A lone phenylalanine sits among the aliphatic, polar and charged side chains of a largely β-strand site on the target, the ATP synthase epsilon chain from Alphaproteobacteria.

Target sequence: MADMITMDLVSPEKLLLSDEFEMVVLPGAEGDFGVLAGHSPVTSSLRPGVISIYEGDKEKERIFVNGGFAEISNDKLTVLAEEAVYVADLDRANLEQRIQDAREDEEDAKDDETRRRAAENRDHLQQLLDAMN

The starting design is a 79-residue minibinder that meets this site with helices 2 and 3.

Starting sequence: MRRRERLEEILRKLERNKDELDPRNAFKYVIEFARELAEDPDPESQEMIPELVKALKDWAKDDGDIDGVIDLLREFLAR

The predicted pose of the binder on its target:
């Protein structure tokens, strides 16, 4: 029997995922790191990026988070994230169109606040598209 | 700005706006609080992190609320 770690992924007002896995790779602020059963207690800030979940050598699931915080103790990993999206639910063509729309919004913006929000939206959409690679 | 001052500011924002906060904004502030605690080598700060994580999980499962989280933060800062 492979040793398992329990992972809880928590977003605003819901527990998105609670299950056992062999290994989880997290996008830590200081670099990606892997979590397995027996991992020392740790806390880590997460940068925007992809959580990769493994069963054996196979990547079972990929979840994009827009930043967050991870806490590990007693073979339980808790990830707190403002946004979490399964990569498999993303649509490349849709994202590419939304990125182009955001570029046009940025170019057409009539004031600095509208332009800034359009640029932030474009960057966010690009991060989602990059997560599909 | 010093860490205690930053923590107090985060709590003040939560307290001032708790009834009108979008859940995403409230979650964001608590994550910022947790990040500040993680960077503080003081044992009391490090020991608070699991308590805060549990309170957020309880809130996410409807077994708690934002008031419970705020109370926990307030008690920590009063120490």
């Amino acid at each position: 029997m492979a040793d398992m770690i329990t992972m809880d992924l928590v977003s605003p007002e819901k527990l998105l995922l609670s299950d056992e896995f062999e290994m989880v790779v997290l996008p830590g602020a200081e670099g990606d790191f892997g979590v397995l059963a027996g991992h020392s207690p740790v806390t880590s800030s997460l940068r925007p990026g992809v959580i990769s979940i493994y069963e054996g050598d196979k990547e079972k699931e990929r979840i994009f988070v827009n930043g967050g915080f991870a806490e590990i103790s007693n073979d339980k990993l808790t990830v707190l994230a403002e946004e979490a999206v399964y990569v498999a639910d993303l649509d490349r063509a849709n994202l590419e169109q939304r990125i182009q729309d955001a570029r046009e919004d940025e170019e057409d913006a009539k004031d600095d606040e509208t332009r800034r929000r359009a640029a932030e939206n474009r960057d966010h959409l690009q991060q989602l598209l990059d997560a599909m690679n | 700005m010093r860490r205690r001052e930053r923590l107090e500011e985060i709590l003040r924002k939560l307290e001032r706006n708790k009834d009108e906060l979008d859940p995403r904004n409230a979650f964001k502030y608590v994550i910022e609080f947790a990040r500040e605690l993680a960077e503080d080598p003081d044992p009391e700060s490090q020991e608070m992190i699991p308590e805060l994580v549990k309170a957020l999980k309880d809130w996410a499962k409807d077994d708690g609320d934002i008031d419970g989280v705020i109370d926990l933060l307030r008690e920590f800062l009063a120490r």

All structures and binding changes here are computational predictions, not laboratory observations. Every swap is in the binder, and each variant is built on the running best, initially the starting design.

## Variant 1

On helix 2, P23 touches target E13 and A34 touches target F69. Is P23Q/A34E predicted to outperform the running best at binding?

Result: No, they perform alike. Q23 shifts to target P12, while E34 reaches target F69 and L80, perhaps using its nonpolar stem.

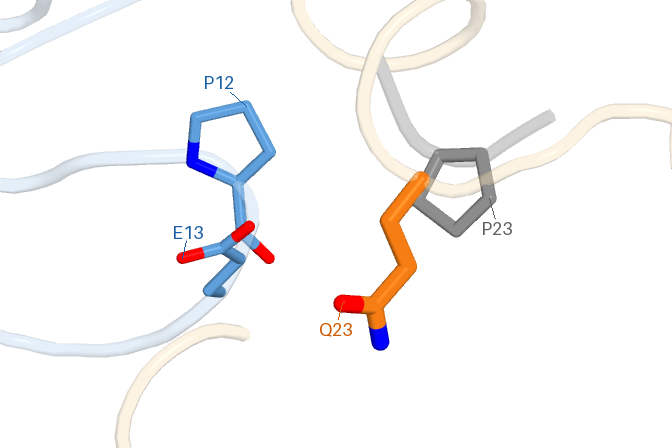
P23Q beside target P12 and E13, with the old side chain gray, the new one orange and target residues blue. Only one of the repeated predictions is pictured each time, with dashes for its possible hydrogen bonds; the description keeps to bonds found in a majority of the models.

## Variant 2

Binder R24 rests against target P12, and A34 against F69. On helix 3, I49 meets target T43 and F69, and A60 meets K14. Is R24E/A34R/I49L/A60S expected to be affinity-enhancing or affinity-reducing?

Result: Expected to be strongly reducing. The binder cannot be placed reliably, so contacts cannot show which swap is responsible.

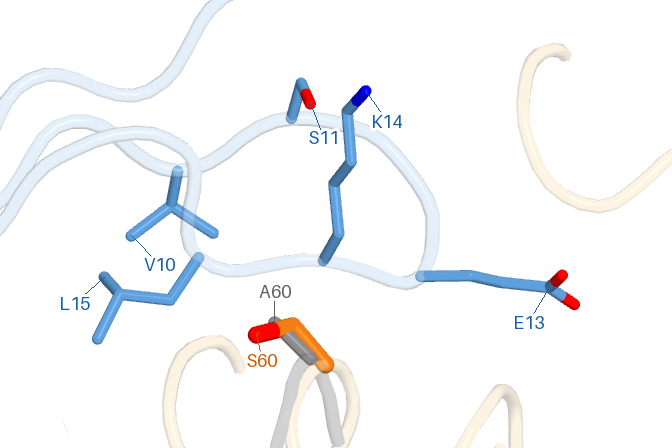
A60S, laid onto the earlier design's pose, near target V10, S11, E13, K14 and L15.

## Variant 3

F27 on helix 2 lies across target V10, S11 and P12. Is F27Y a predicted help, a hindrance, or neither for binding?

Result: Neither, really. Y27 hydrogen-bonds to the target's V10 backbone and touches S11, P12, A81 and E82. The new bond may only repay the cost of taking the hydroxyl out of water.

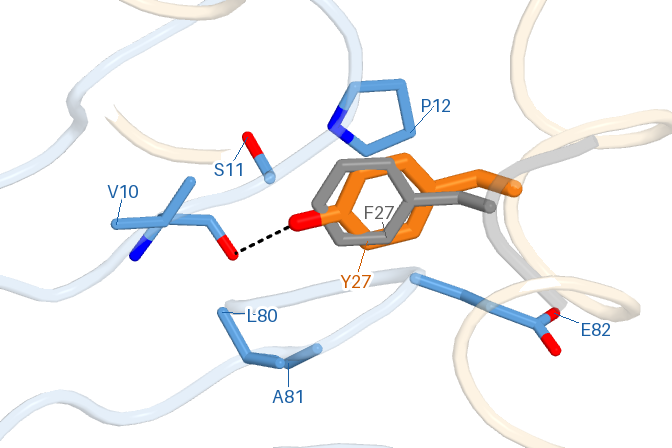
F27Y among target V10, S11, P12, L80, A81 and E82.

## Variant 4

R35 on helix 2 hydrogen-bonds to the backbone of target G68. Does R35Y outperform the running best in modelled binding?

Result: No, they come out level. Y35 keeps that bond and leans on target S45, G68 and F69, but the added contact brings no evident benefit.

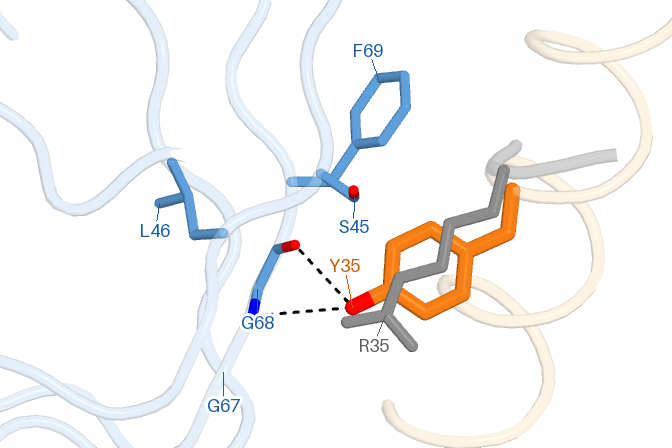
R35Y beside target S45, G68 and F69.

## Variant 5

K28 on helix 2 touches E82 in a target loop. Is K28R expected to enhance or reduce affinity?

Result: Expected to enhance it, and this becomes the running best. R28 keeps the contact and adds a salt bridge to target E82. Arginine's longer reach and broad charged tip probably engage the carboxylate more easily than lysine does.

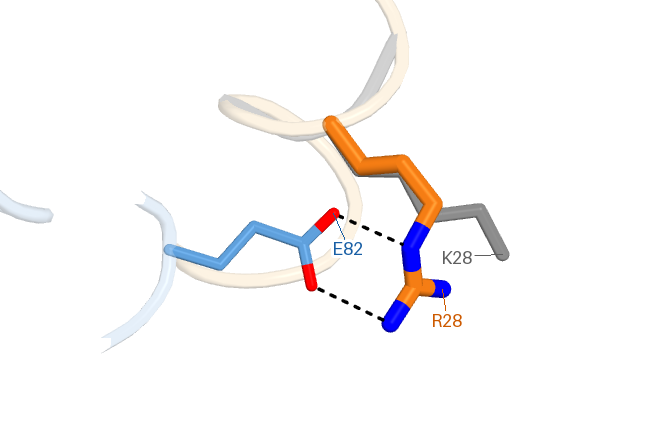
K28R next to target E82.

## Variant 6

Binder R24, A34 and A60 touch target P12, F69 and K14 respectively, while P50 on helix 3 just grazes target E71. What is your verdict on R24F/A34T/P50Y/A60R: a help, a hindrance, or neither?

Result: A severe predicted hindrance, with no dependable bound structure. Arginine at binder position 60 might crowd or repel target K14, but the other swaps could contribute.

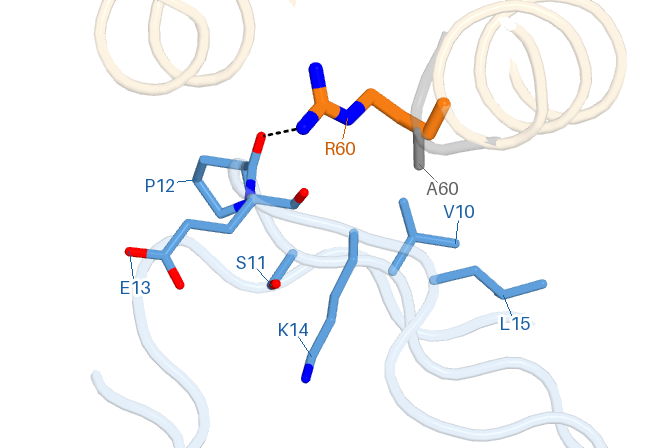
A60R facing the target stretch from V10 to L15.

## Variant 7

Binder A34 offers target F69 only a methyl group, and P50 hardly reaches target E71. Is A34L/P50H predicted to bind better than the running best?

Result: Yes, it outperforms, and both swaps are carried forward. L34 stays against target F69, while H50 touches and hydrogen-bonds to target E71. Leucine may cover the ring better, and histidine supplies a donor that proline lacks, though their contributions cannot be separated. Binder R24 also moves from target P12 to E82.

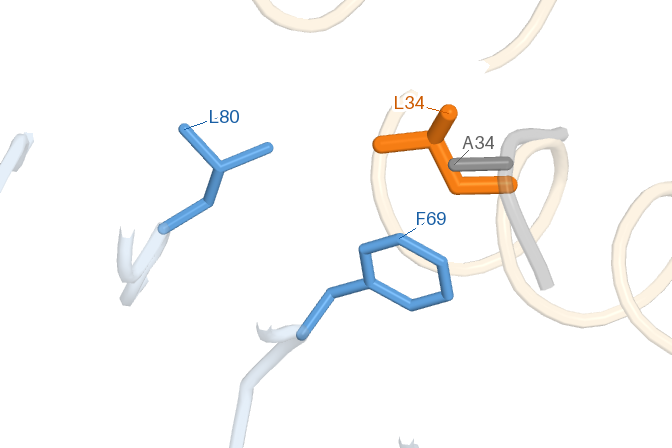
A34L beside target F69 and L80.

## Variant 8

Binder L14 on helix 1 and binder G68 on helix 4 make no lasting contact with the target. Is L14M/G68V expected to be affinity-enhancing or affinity-reducing?

Result: Expected to be neither. Both new side chains also stay off the interface, which probably explains the tie, although some contacts elsewhere lapse.

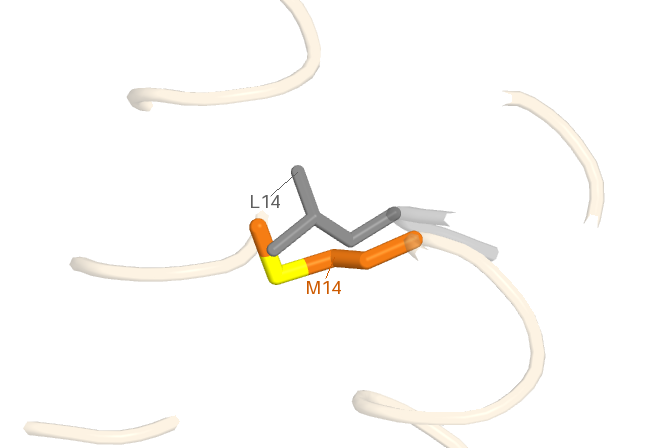
L14M, with no target residue near enough to draw.

## Variant 9

R24 on helix 2 now leans on target E82. Would you call R24H a help, a hindrance, or neither for predicted binding?

Result: Neither. H24 touches target P12 as well as E82, and the tie suggests that arginine's full positive charge is dispensable here.

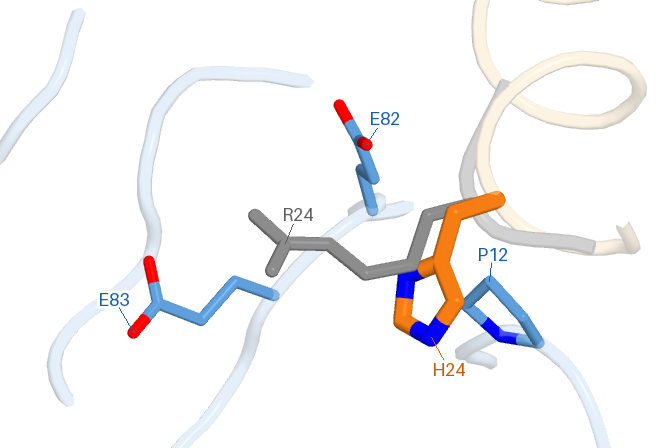
R24H near target P12, E82 and E83.

## Variant 10

Binder R35 now touches target S45 while bonding to the G68 backbone. Does R35K outperform the running best in computed binding?

Result: No, they perform alike. K35 contacts target S45 and F69 without the hydrogen bond. Either that bond is worth little or the new contact offsets its loss.

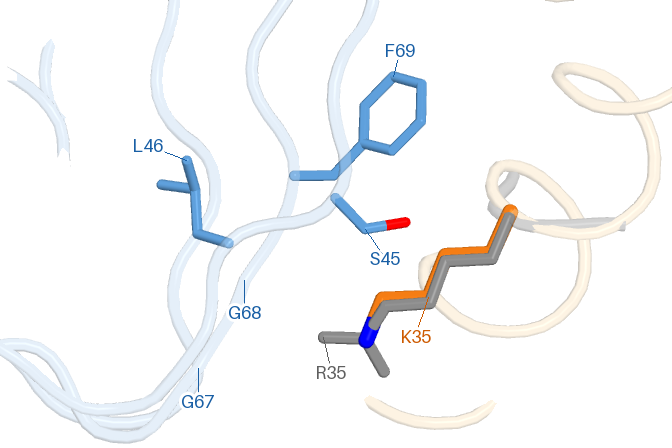
R35K alongside target S45, G68 and F69.

## Variant 11

Binder F27 spans target V10, S11, P12, L80 and A81, and A38, also on helix 2, meets target F69. On helix 3, L56 and K61 touch target L80 and L15 respectively. Is F27Q/A38V/L56F/K61Y expected to raise or lower affinity?

Result: Expected to lower it sharply. Q27 hydrogen-bonds to the target backbone at V10 and A81 but keeps its packing only with P12. V38, F56 and Y61 retain their partners, and Y61 adds target V10. Losing the broad nonpolar face of binder F27 is a plausible cause, as is extra bulk at position 56.

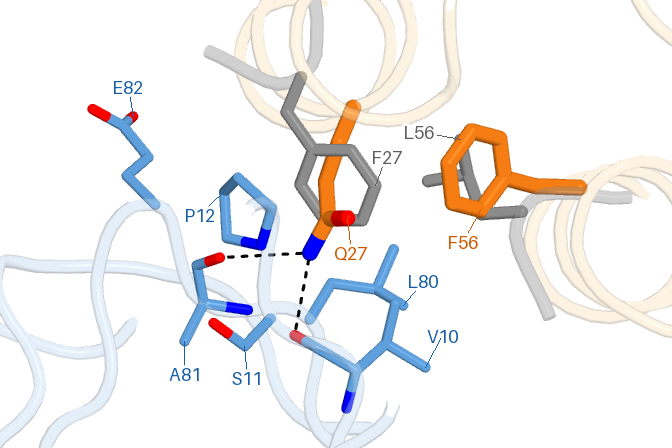
F27Q and L56F around target V10, S11, P12, L80, A81 and E82.

## Variant 12

E39 on helix 2 has no regular partner on the target. What is your verdict on E39M: a help, a hindrance, or neither?

Result: Neither, according to the prediction. M39 finds no partner either, so its greasier side chain presumably has no target surface to cover.

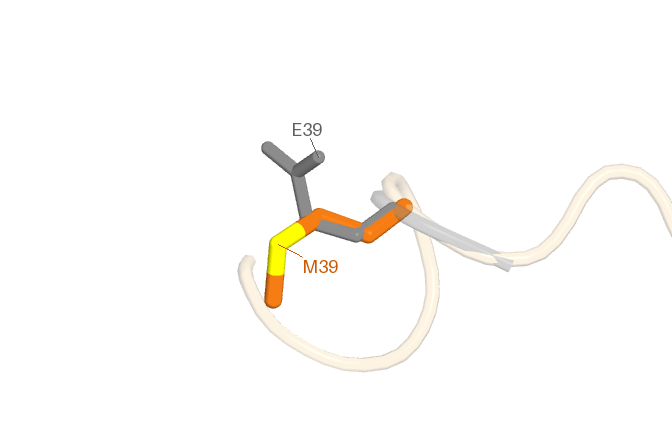
E39M, with no target residue within drawing distance.

## Variant 13

Binder L34 lies against target F69, and A60 against target K14. Is L34K/A60N predicted to outperform the running best at binding?

Result: No, it underperforms badly, and no trustworthy bound arrangement emerges. Both swaps make nonpolar contact residues polar, which may make burial costly. Position 34 accepts glutamate in variant 1, so suspicion falls on a positive charge there, or on polarity at 60.

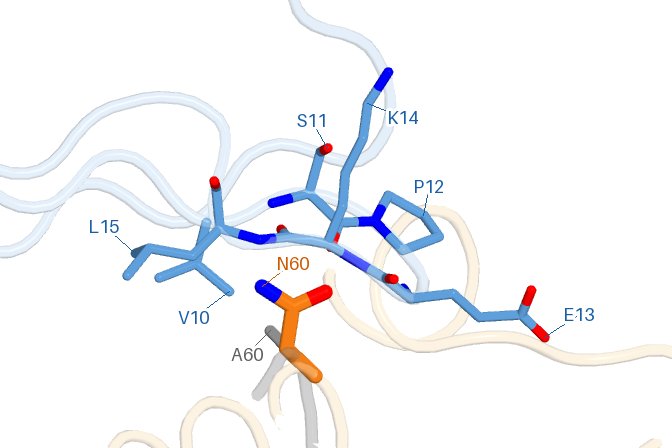
A60N, superimposed on the earlier design's pose, by target V10 through L15.

## Variant 14

I31 on helix 2 nestles against target G68, L80 and A81. Is I31F expected to be affinity-enhancing or affinity-reducing?

Result: Expected to be reducing. F31 keeps those neighbors and adds target E82, but binder R35 loses its bond to the G68 backbone. That bond disappears harmlessly in variant 10, so crowding by the rigid ring is the likelier explanation.

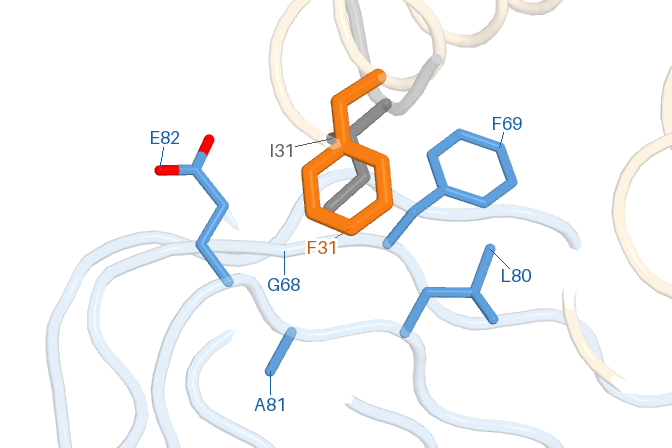
I31F among target G68, F69, L80, A81 and E82.

## Variant 15

Binder L56 touches target L80. Its neighbor K57 lies along target V10, salt-bridges to D8 and hydrogen-bonds to T78, close to the like-charged K76. Is L56Q/K57R a predicted help, a hindrance, or neither?

Result: A hindrance. Q56 still meets target L80, and R57 keeps lysine's interactions while coming into contact with target K76. A polar amide against leucine, closer positive charges, or both could account for the loss.

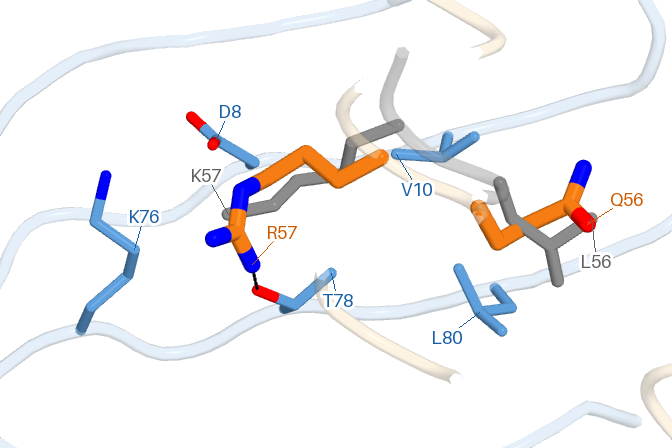
L56Q and K57R with target D8, V10, K76, T78 and L80.

## Variant 16

Binder R28 salt-bridges to target E82, and I31 touches target G68, L80 and A81. Binder L34 and A60 meet target F69 and K14 respectively. Does R28H/I31V/L34I/A60V outperform the running best in predicted binding?

Result: Yes, it outperforms and becomes the running best. H28 hydrogen-bonds to target E82 in place of the salt bridge, V31 touches only target L80, and I34 stays on F69. V60 now reaches target V10 and P12 as well as K14. Valine may fill nonpolar space that alanine leaves open, but no swap can be credited alone.

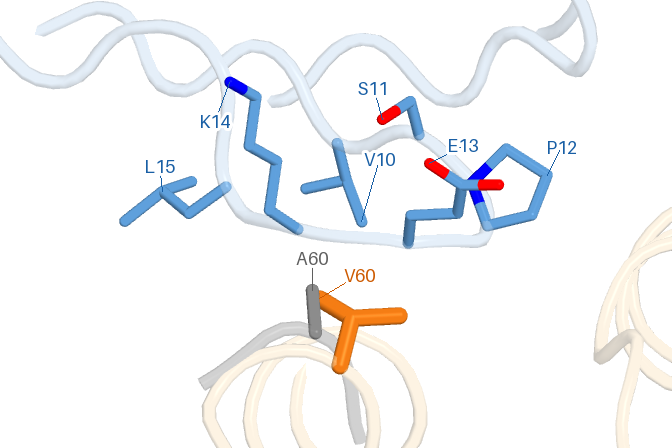
A60V against the target segment from V10 to L15.

## Variant 17

Binder P23 touches target P12 and E13, while R24 touches P12 and salt-bridges to E13. Binder A38 and L56 meet target F69 and L80 respectively. Is P23V/R24H/A38Q/L56Y expected to enhance or reduce affinity?

Result: Expected to reduce it greatly. V23 keeps proline's partners, H24 hydrogen-bonds to target E82, and Q38 bonds to target T43 and S45. Y56 leaves target L80 for V10 and P12, bonding to the latter's backbone. Meanwhile, binder F27 loses target V10 and H28 loses E82. The new hydrogen bonds seem to come at the expense of more useful contacts.

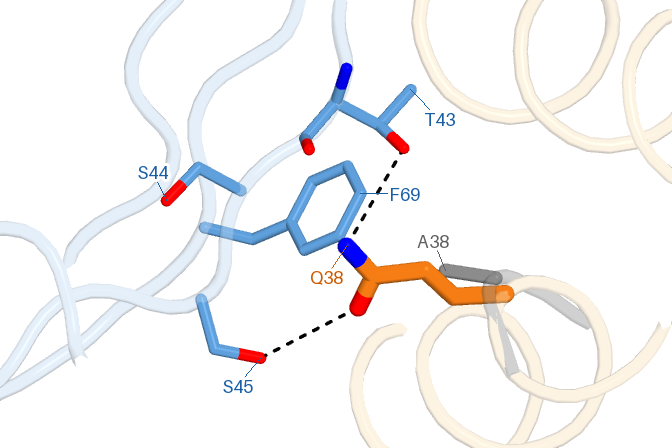
A38Q beside target T43, S44, S45 and F69.

## What the target wants

The best design overall is variant 16. It carries K28H/I31V/A34I/P50H/A60V relative to the start and is predicted to bind far better.

Final sequence: MRRRERLEEILRKLERNKDELDPRNAFHYVVEFIRELAEDPDPESQEMIHELVKALKDWVKDDGDIDGVIDLLREFLAR

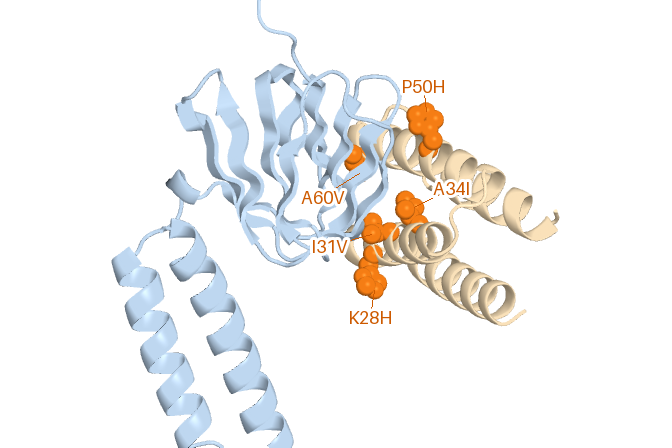
The final complex, with the target pale blue, the binder pale orange and side chains that differ from the start as orange spheres.

The predictions favor a nonpolar center of closely fitting side chains. An aromatic ring at binder position 27 spans the target from V10 and P12 to A81. Modest aliphatic residues at 31 and 56 cover target L80, leucine or isoleucine at 34 joins A38 and I49 around target F69, and valine at 60 meets target V10, P12 and K14.

Around that center, they favor partners for the target's acids: arginine or histidine at 28 for E82, histidine at 50 for E71, and the original lysine at 57 for D8. Only K28R shows a predicted gain by itself, so the other preferences are less certain.

The predictions argue against phenylalanine at 31 and, from combined swaps only, against losing the ring at 27, replacing L56 with an aromatic or polar residue, or placing a positive charge at 34 or a polar side chain at 60. Positions 24 and 35 tolerate some change, and the swaps away from the interface gain nothing. An added hydrogen bond appears to be a poor trade when it costs nonpolar fit.